Shaping a minibinder against an actinomycete reactive intermediate/imine deaminase

The starting design is a helical minibinder of 86 residues: HRKLTPEEQEAYDAESRANHREMLAGWRFVARQNGVPEAEFDRLVARARELVREELGDDPEPKDHNKAFFKHLRRLIKEYLARAAQ

Its target is a reactive intermediate/imine deaminase from Actinomycetes: MTDRIAVSTTDAPPPAHTFSQGVRRGPFLQVSGQGPVDPATSEYLHAGDVKAQTIRTLQNVEAILAAGGATFDDVMMLRVYLTTRDDFGLMNEAYGEFVGARVASGVLPARTTVFTGLPREEMLVEIDALAVLA

A model of the two together, with the target as the first chain:
């Protein structure tokens, strides 16, 4: 059995002390739920703008994927959490543009979208990812 | 911009202090996972505080302090890791 290792990078926001940015075991890499946080300042960005928040959030997911040796082409599943149904169309537009540009194979990841409360009032979207490396 | 009441100002300041503590714990964790010794991390924190003081003076607004502090701390961690990799 291969050891589990924490994936950590300064290119994504720091995690809370109770979880890792990502965790890898063998070919599996789980990226923790990310939000629209600037990794340089630790500030939440783009209040009221779910498209910009989606892009910033996916950029943070990408940084952790890269630290674990993965790209979006390795992603099996993304889970998207939104605070309101009103934001689905705009989120989906930004998601499609960002992820589509990064999947060279042409096989898009699986996805689930749910509507729920999130930890911060300004946070409209959260996204996590599971990747499986070859 | 609407002017904050004293109660609103105290609430924002308290939230900023809590955010500072949470973010600092997160950066300590990332630094440790990347092999930065605890004593060295403490020195980087002290250095980041000095840089904020040079940049913003002795009594900046808490949100301005936190923004500048974490930008300096992140950069100092990255610089340390780059030197350690040589």
């Amino acid at each position: 059995m291969t050891d589990r290792i924490a994936v950590s990078t300064t290119d994504a926001p720091p995690p809370a002390h109770t979880f890792s940015q990502g965790v890898r075991r063998g070919p599996f890499l789980q990226v923790s739920g990310q939000g629209p946080v600037d990794p340089a300042t630790s500030e939440y960005l783009h209040a009221g703008d779910v498209k910009a928040q989606t892009i910033r959030t996916l950029q943070n997911v990408e940084a952790i994927l890269a630290a674990g040796g993965a790209t979006f082409d390795d992603v099996m599943m993304l889970r998207v959490y939104l605070t309101t149904r009103d934001d689905f169309g705009l989120m989906n537009e930004a998601y499609g543009e960002f992820v589509g540009a990064r999947v060279a194979s042409g096989v898009l990841p699986a996805r689930t979208t749910v509507f729920t409360g999130l930890p911060r009032e300004e946070m409209l979207v959260e996204i996590d990812a599971l990747a499986v490396l070859a | 911009h609407r002017k904050l009441t004293p109660e609103e100002q105290e609430a924002y300041d308290a939230e900023s202090r809590a955010n500072h503590r949470e973010m600092l714990a997160g950066w300590r964790f990332v630094a440790r996972q990347n092999g930065v010794p605890e004593a060295e991390f403490d020195r980087l924190v002290a250095r980041a505080r000095e840089l904020v003081r040079e940049e913003l003076g002795d009594d900046p607004e808490p949100k301005d302090h936190n923004k500048a502090f974490f930008k300096h701390l992140r950069r100092l961690i990255k610089e340390y890791l780059a030197r350690a990799a040589q």

Nothing here is measured; all structures and effects on binding are computed.

On binder helix 1, Trp27, Phe29 and Val30 cover the target's Pro14–Pro15 loop, Met23 meets target Ser42, and Glu15 and Asn19 reach target Arg120. Helix 3 lies against the target loops at Thr10–Asp11 and Ala40–Glu43. Each trial makes replacements in the parent, the best binder so far.

1. Problem: Glu22 grazes target Ala16, while Lys78 rests on target Thr10 and forms a salt bridge with Asp11. Can Glu22→Gln with Lys78→Phe be expected to benefit binding? Solution: No, the pair is predicted to be detrimental. No reliable bound arrangement emerges, so contacts cannot show which replacement is responsible.

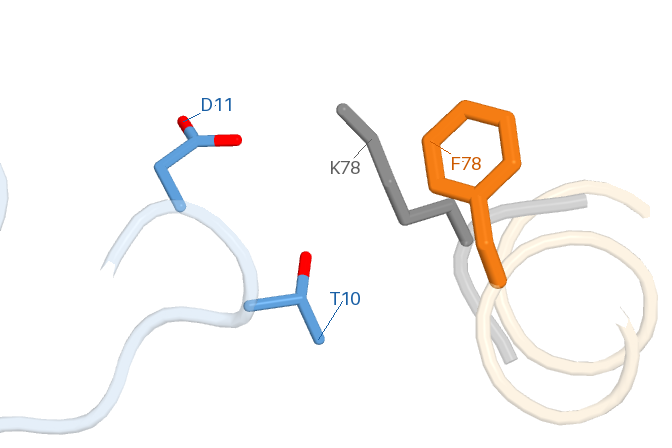
Lys78→Phe beside target Thr10 and Asp11, with the old side chain gray, the new one orange and target residues blue. Only one of the repeated predictions is pictured each time, with dashes for its possible hydrogen bonds; a bond that most other predictions lack is treated as absent in the text.

2. Problem: Val30 lies against target Pro14 and Pro15, and Lys78 against target Thr10 and Asp11. Will Val30→Ile with Lys78→Asn let the binder engage more strongly? Solution: No, about as strongly in the prediction, so the parent stays. Ile30 also reaches target Gln21, while Asn78 trades the salt bridge for a hydrogen bond to target Thr10. Gains and losses may cancel.

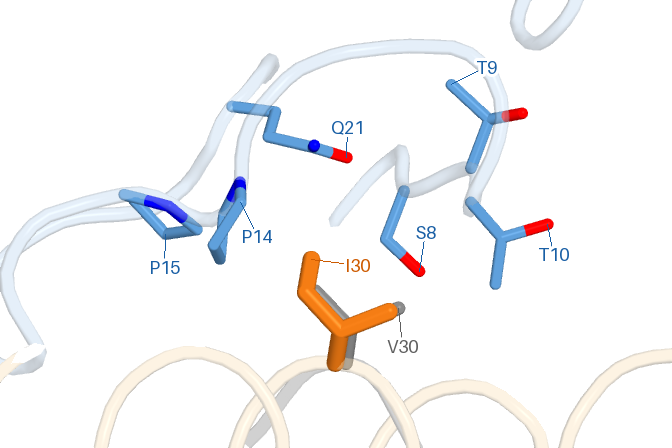
Val30→Ile near target Pro14, Pro15 and Gln21.

3. Problem: Trp27 nestles against target Thr10 and Pro14. Does Trp27→Phe leave affinity intact? Solution: No, predicted affinity drops. The binder can no longer be placed with confidence, suggesting that tryptophan's larger ring or its hydrogen-bonding NH matters.

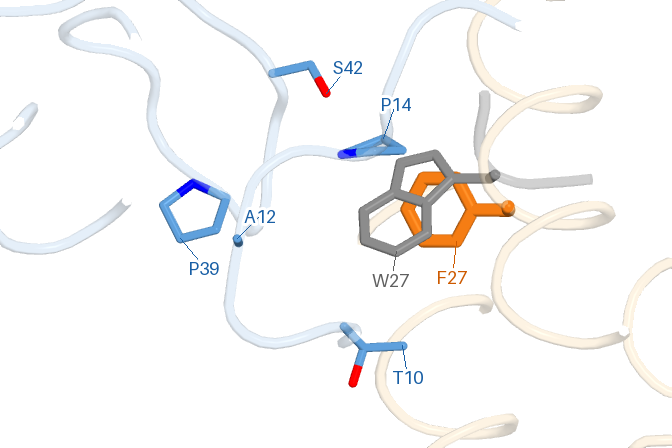
Trp27→Phe near target Thr10, Pro14 and Ser42.

4. Problem: Phe29 covers target Pro15, Lys71 touches target Thr41 and shares a backbone hydrogen bond with Ala40, and Ile77 brushes target Thr10. Can Phe29→Leu, Lys71→Ala and Ile77→Arg be regarded as beneficial? Solution: No, they are computed to be detrimental. Without a dependable model of the complex, the cause remains open.

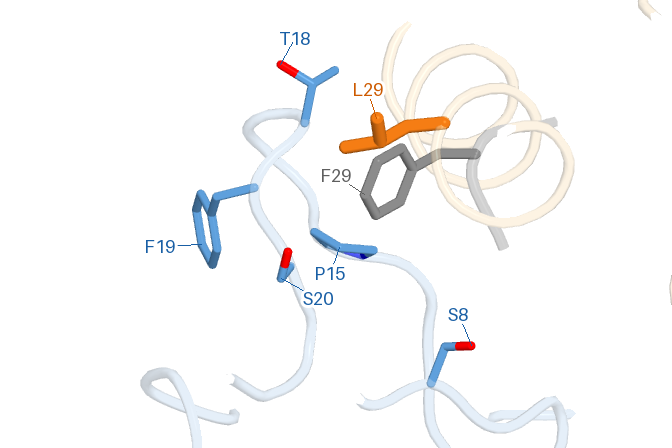
Phe29→Leu near target Pro15 and Phe19.

5. Problem: Met23 leans on target Ser42. Will Met23→Phe let the binder engage more strongly? Solution: Yes, far more strongly by prediction, and this becomes the parent. Phe23 touches both Ser42 and Pro14 of the target, and binder Asn34 gains a hydrogen bond to target Ser8. The rigid ring probably fills the space between two target loops better.

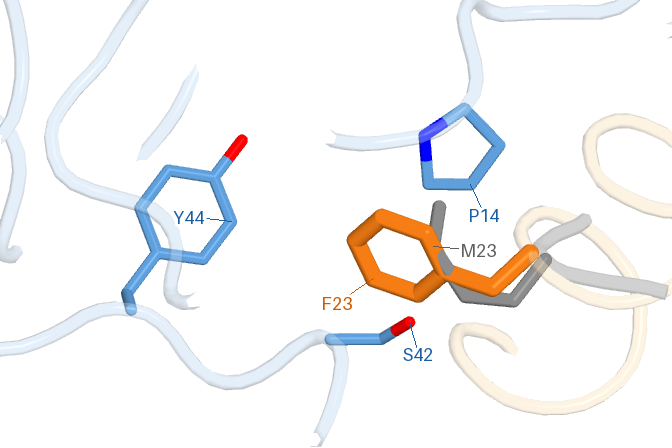
Met23→Phe among target Pro14, Ser42 and Tyr44.

6. Problem: Phe29 sits on target Pro15, and Gln33 on target Ser8. Do Phe29→Gln and Gln33→Leu leave affinity intact? Solution: No, predicted affinity actually increases, and both are carried forward. Gln29 hydrogen-bonds to the backbone of target Phe19, while Leu33 spans target Ser8 and the strand residue Ala6. Either the polar bond or the added nonpolar contact could be responsible.

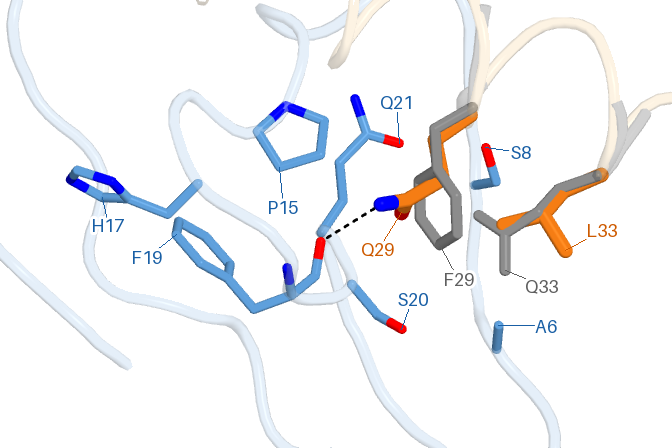
Phe29→Gln and Gln33→Leu near target Ala6, Ser8, Pro15 and Phe19.

7. Problem: Glu15 pairs with target Arg120, Glu22 touches target Ala16, and Phe23 now contacts target Pro14, Ser42 and Tyr44. Can Glu15→Arg, Glu22→Leu and Phe23→Met be considered beneficial? Solution: No, the modelled effect is detrimental. Arg15 finds no lasting partner, Leu22 only skims target His17, and Met23 misses target Tyr44. Undoing the gain of trial 5 plausibly contributes.

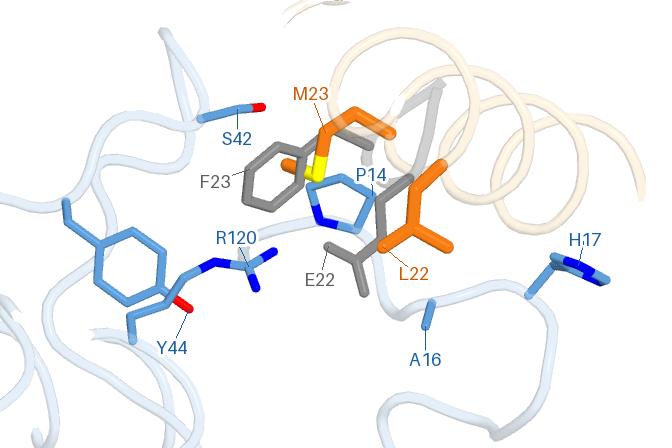
Phe23→Met and Glu22→Leu near target Pro14, Ala16, His17 and Tyr44.

8. Problem: Glu15 and Phe23 sit as before; Arg74 hydrogen-bonds to the target's Thr10 backbone, pairs with Asp11 and touches Ala40. Will Glu15→Lys, Phe23→Asn and Arg74→Leu strengthen engagement? Solution: No, predicted strength is about the same, and the parent stays. Both salt bridges disappear, but Asn23 still touches target Pro14 and Ser42, and Leu74 settles against target Thr10 and Ala40. That packing may compensate.

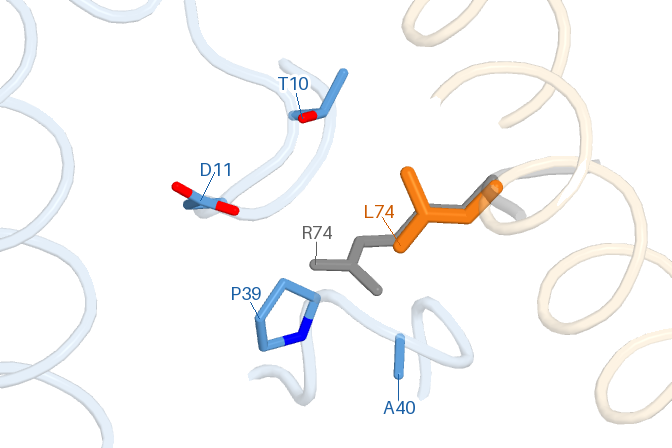
Arg74→Leu near target Thr10, Asp11 and Ala40.

9. Problem: Phe23 lies among target Pro14, Ser42 and Tyr44. Does Phe23→Gln alone preserve affinity? Solution: No, predicted affinity drops sharply. Gln23 keeps only target Ser42, now with a hydrogen bond, while the binder loses its links to target Arg120 and the bond from its Trp27 to Ser42. Since the similarly polar Asn23 retains target Pro14, losing that contact may matter more than polarity, although trial 8 includes other replacements.

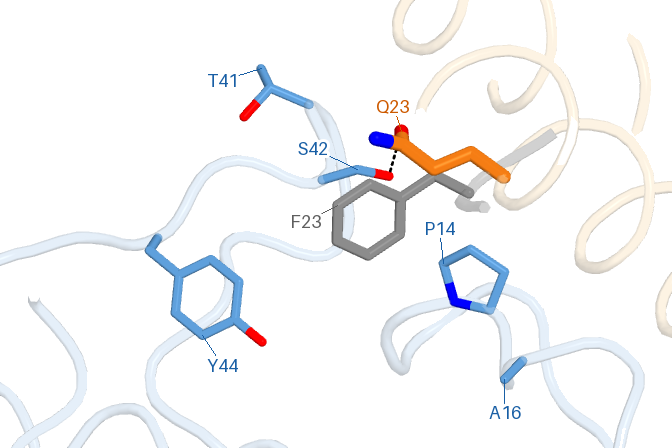
Phe23→Gln among target Pro14, Ser42 and Tyr44.

10. Problem: Asn19 hydrogen-bonds to target Arg120 and Asn34 to target Ser8, while Lys78 meets target Thr10 and Asp11. Can Asn19→Phe, Asn34→Gln and Lys78→Arg be regarded as beneficial? Solution: Yes, they are predicted to be, and all three enter the parent. Binder Phe19 rests on target Tyr44, Gln34 bonds to both backbone and side chain of target Ser8, and Arg78 adds a hydrogen bond to target Thr10. Binder Glu22 takes over target Arg120 from Glu15. The added bonds may help, but no single replacement can be credited.

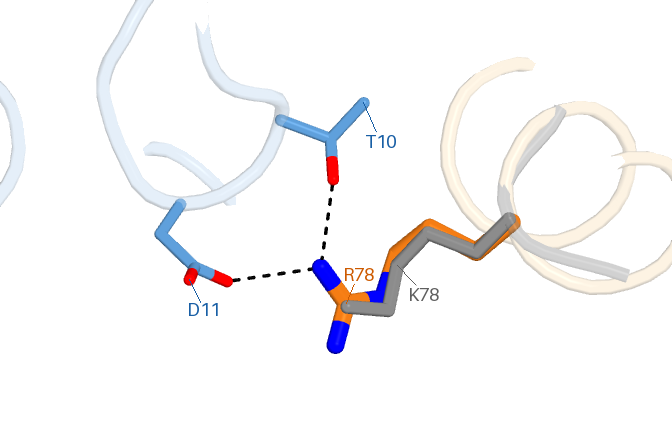
Lys78→Arg beside target Thr10 and Asp11.

11. Problem: Glu22 contacts target Ala16, His17 and Arg120; Trp27 meets target Thr10, Pro14 and Ser42; Phe70 covers target Thr41 and Ser42. Will Glu22→Met, Trp27→His and Phe70→Thr let the binder engage more strongly? Solution: No, far less strongly by prediction. Of those target partners, Met22 merely grazes His17, His27 keeps Pro14, and Thr70 keeps Thr41. Shrinking two aromatic side chains while removing a salt bridge probably loosens the interface.

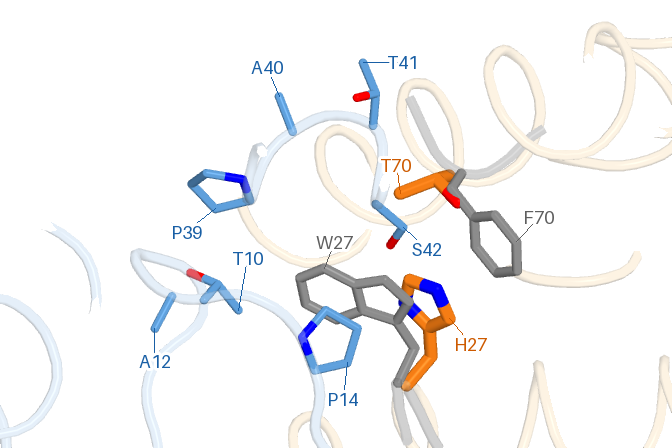
Trp27→His and Phe70→Thr near target Thr10, Pro14, Thr41 and Ser42.

12. Problem: Gln29 bonds to the target backbone at Phe19, Arg74 does so at Thr10 and Pro39, and Phe70 covers target Thr41 and Ser42. Do Gln29→Trp, Phe70→Leu and Arg74→Asn leave affinity intact? Solution: No, computed affinity falls steeply. Trp29 and Leu70 make only glancing contact, and Asn74 loses target Pro39. Fewer backbone bonds and looser packing may both contribute.

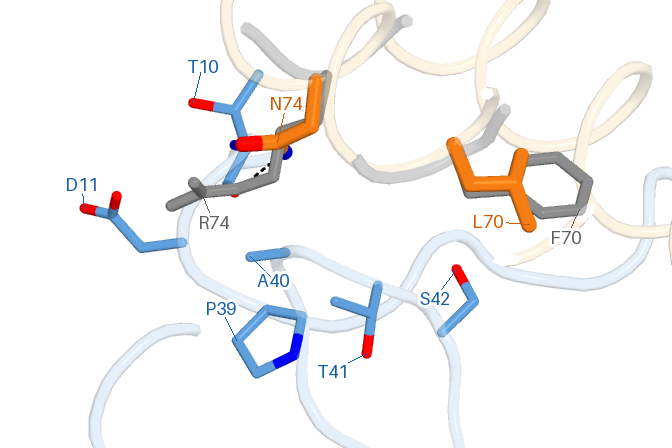
Arg74→Asn and Phe70→Leu near target Thr10, Pro39, Thr41 and Ser42.

13. Problem: Binder Phe19 rests on target Tyr44. Can Phe19→Arg be counted as beneficial? Solution: No, it is predicted to be inconsequential and is not kept. Arg19 forms a salt bridge with target Glu122 but lies against the positively charged target Arg120, so attraction and repulsion may offset each other.

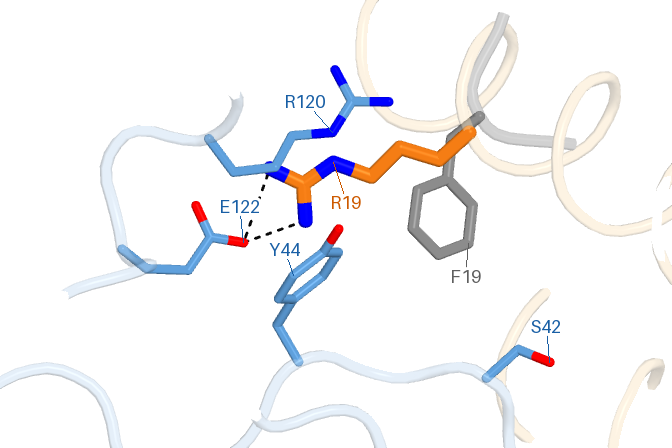
Binder Phe19→Arg near target Tyr44, Arg120 and Glu122.

14. Problem: Arg78 touches and hydrogen-bonds to target Thr10 and pairs with Asp11. Will Arg78→Ala let the binder engage more strongly? Solution: No, less strongly in the model. Ala78 makes no lasting contact, and binder Phe70 and Arg74 each lose a hold. Alanine is probably too short; lysine, asparagine and arginine all reach target Thr10.

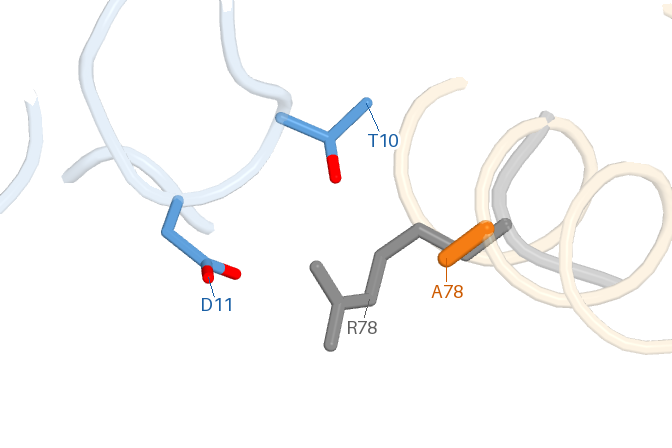
Arg78→Ala beside target Thr10 and Asp11.

15. Problem: Leu33 spans target Ala6 and Ser8; Arg74 bonds to the target backbone at Thr10 and Pro39 and lies along Pro39 and Ala40. Do Leu33→Thr and Arg74→Trp leave affinity intact? Solution: Yes, predicted affinity is intact, and the parent stays. Thr33 loses target Ala6, while Trp74 retains the packing and the bond to target Thr10. Its ring NH may stand in for arginine as a donor.

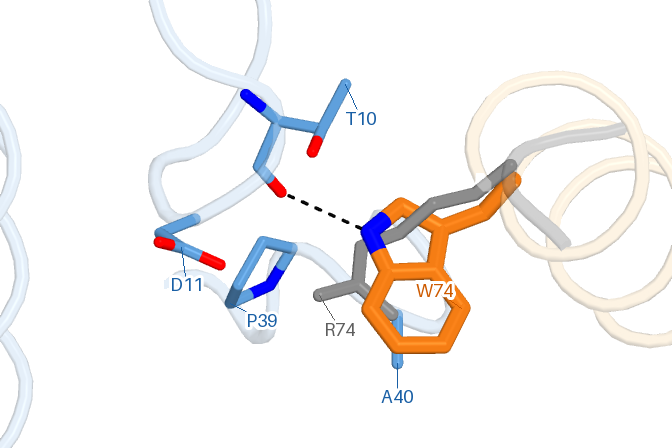
Arg74→Trp near target Thr10, Pro39 and Ala40.

16. Problem: Lys71 only brushes target Ala40 and Thr41, while Arg74 links the backbones of target Thr10 and Pro39. Can Lys71→Trp with Arg74→Leu be regarded as beneficial? Solution: No, the predicted effect is detrimental. Trp71 presses against target Ala40 and Thr41, but Leu74 cannot make arginine's hydrogen bonds, and helix 1 loses contacts with target Ala16 and His17. Leu74 is tolerated in trial 8, so Trp71 or the changed surroundings may be responsible.

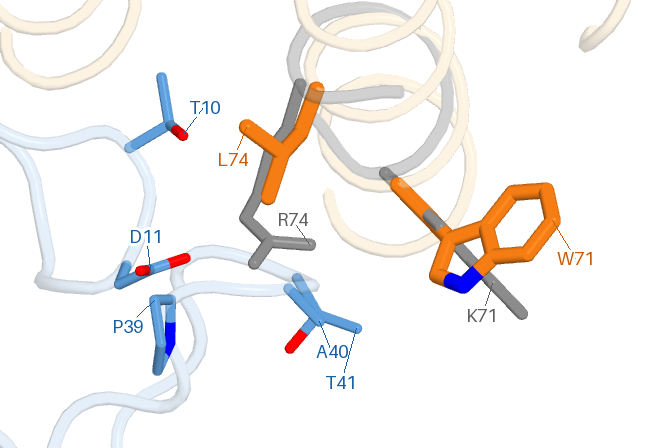
Arg74→Leu and Lys71→Trp near target Thr10, Pro39, Ala40 and Thr41.

The best design is the parent from trial 10, carrying Asn19→Phe, Met23→Phe, Phe29→Gln, Gln33→Leu, Asn34→Gln and Lys78→Arg. It is predicted to bind far better than the start, through a confidently modelled interface. Its sequence is: HRKLTPEEQEAYDAESRAFHREFLAGWRQVARLQGVPEAEFDRLVARARELVREELGDDPEPKDHNKAFFKHLRRLIREYLARAAQ

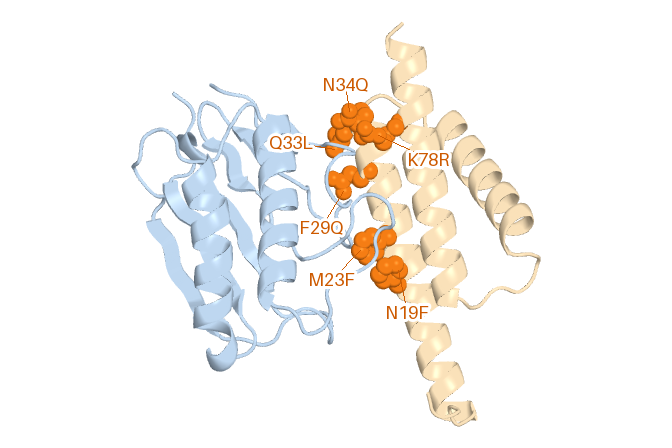
The final complex, with the target pale blue, the binder pale orange and side chains that differ from the start as orange spheres.

Against this target, the predictions favor an aromatic center on binder helix 1, with Phe23 and Trp27 bridging target Pro14 and Ser42. On helix 3 they favor a polar side chain at 78 that reaches target Thr10, as arginine does. Single replacements support all three positions.

Evidence from combined replacements also favors binder Glu22 near target Arg120, glutamines at 29 and 34 for bonding to the target backbone, and Phe70 over target Thr41 and Ser42. Binder positions 19, 33 and 74 appear more flexible, accepting phenylalanine or arginine, leucine or threonine, and arginine or tryptophan, respectively. The predictions argue against shrinking Trp27, placing glutamine or methionine at 23, and trimming 78 to alanine.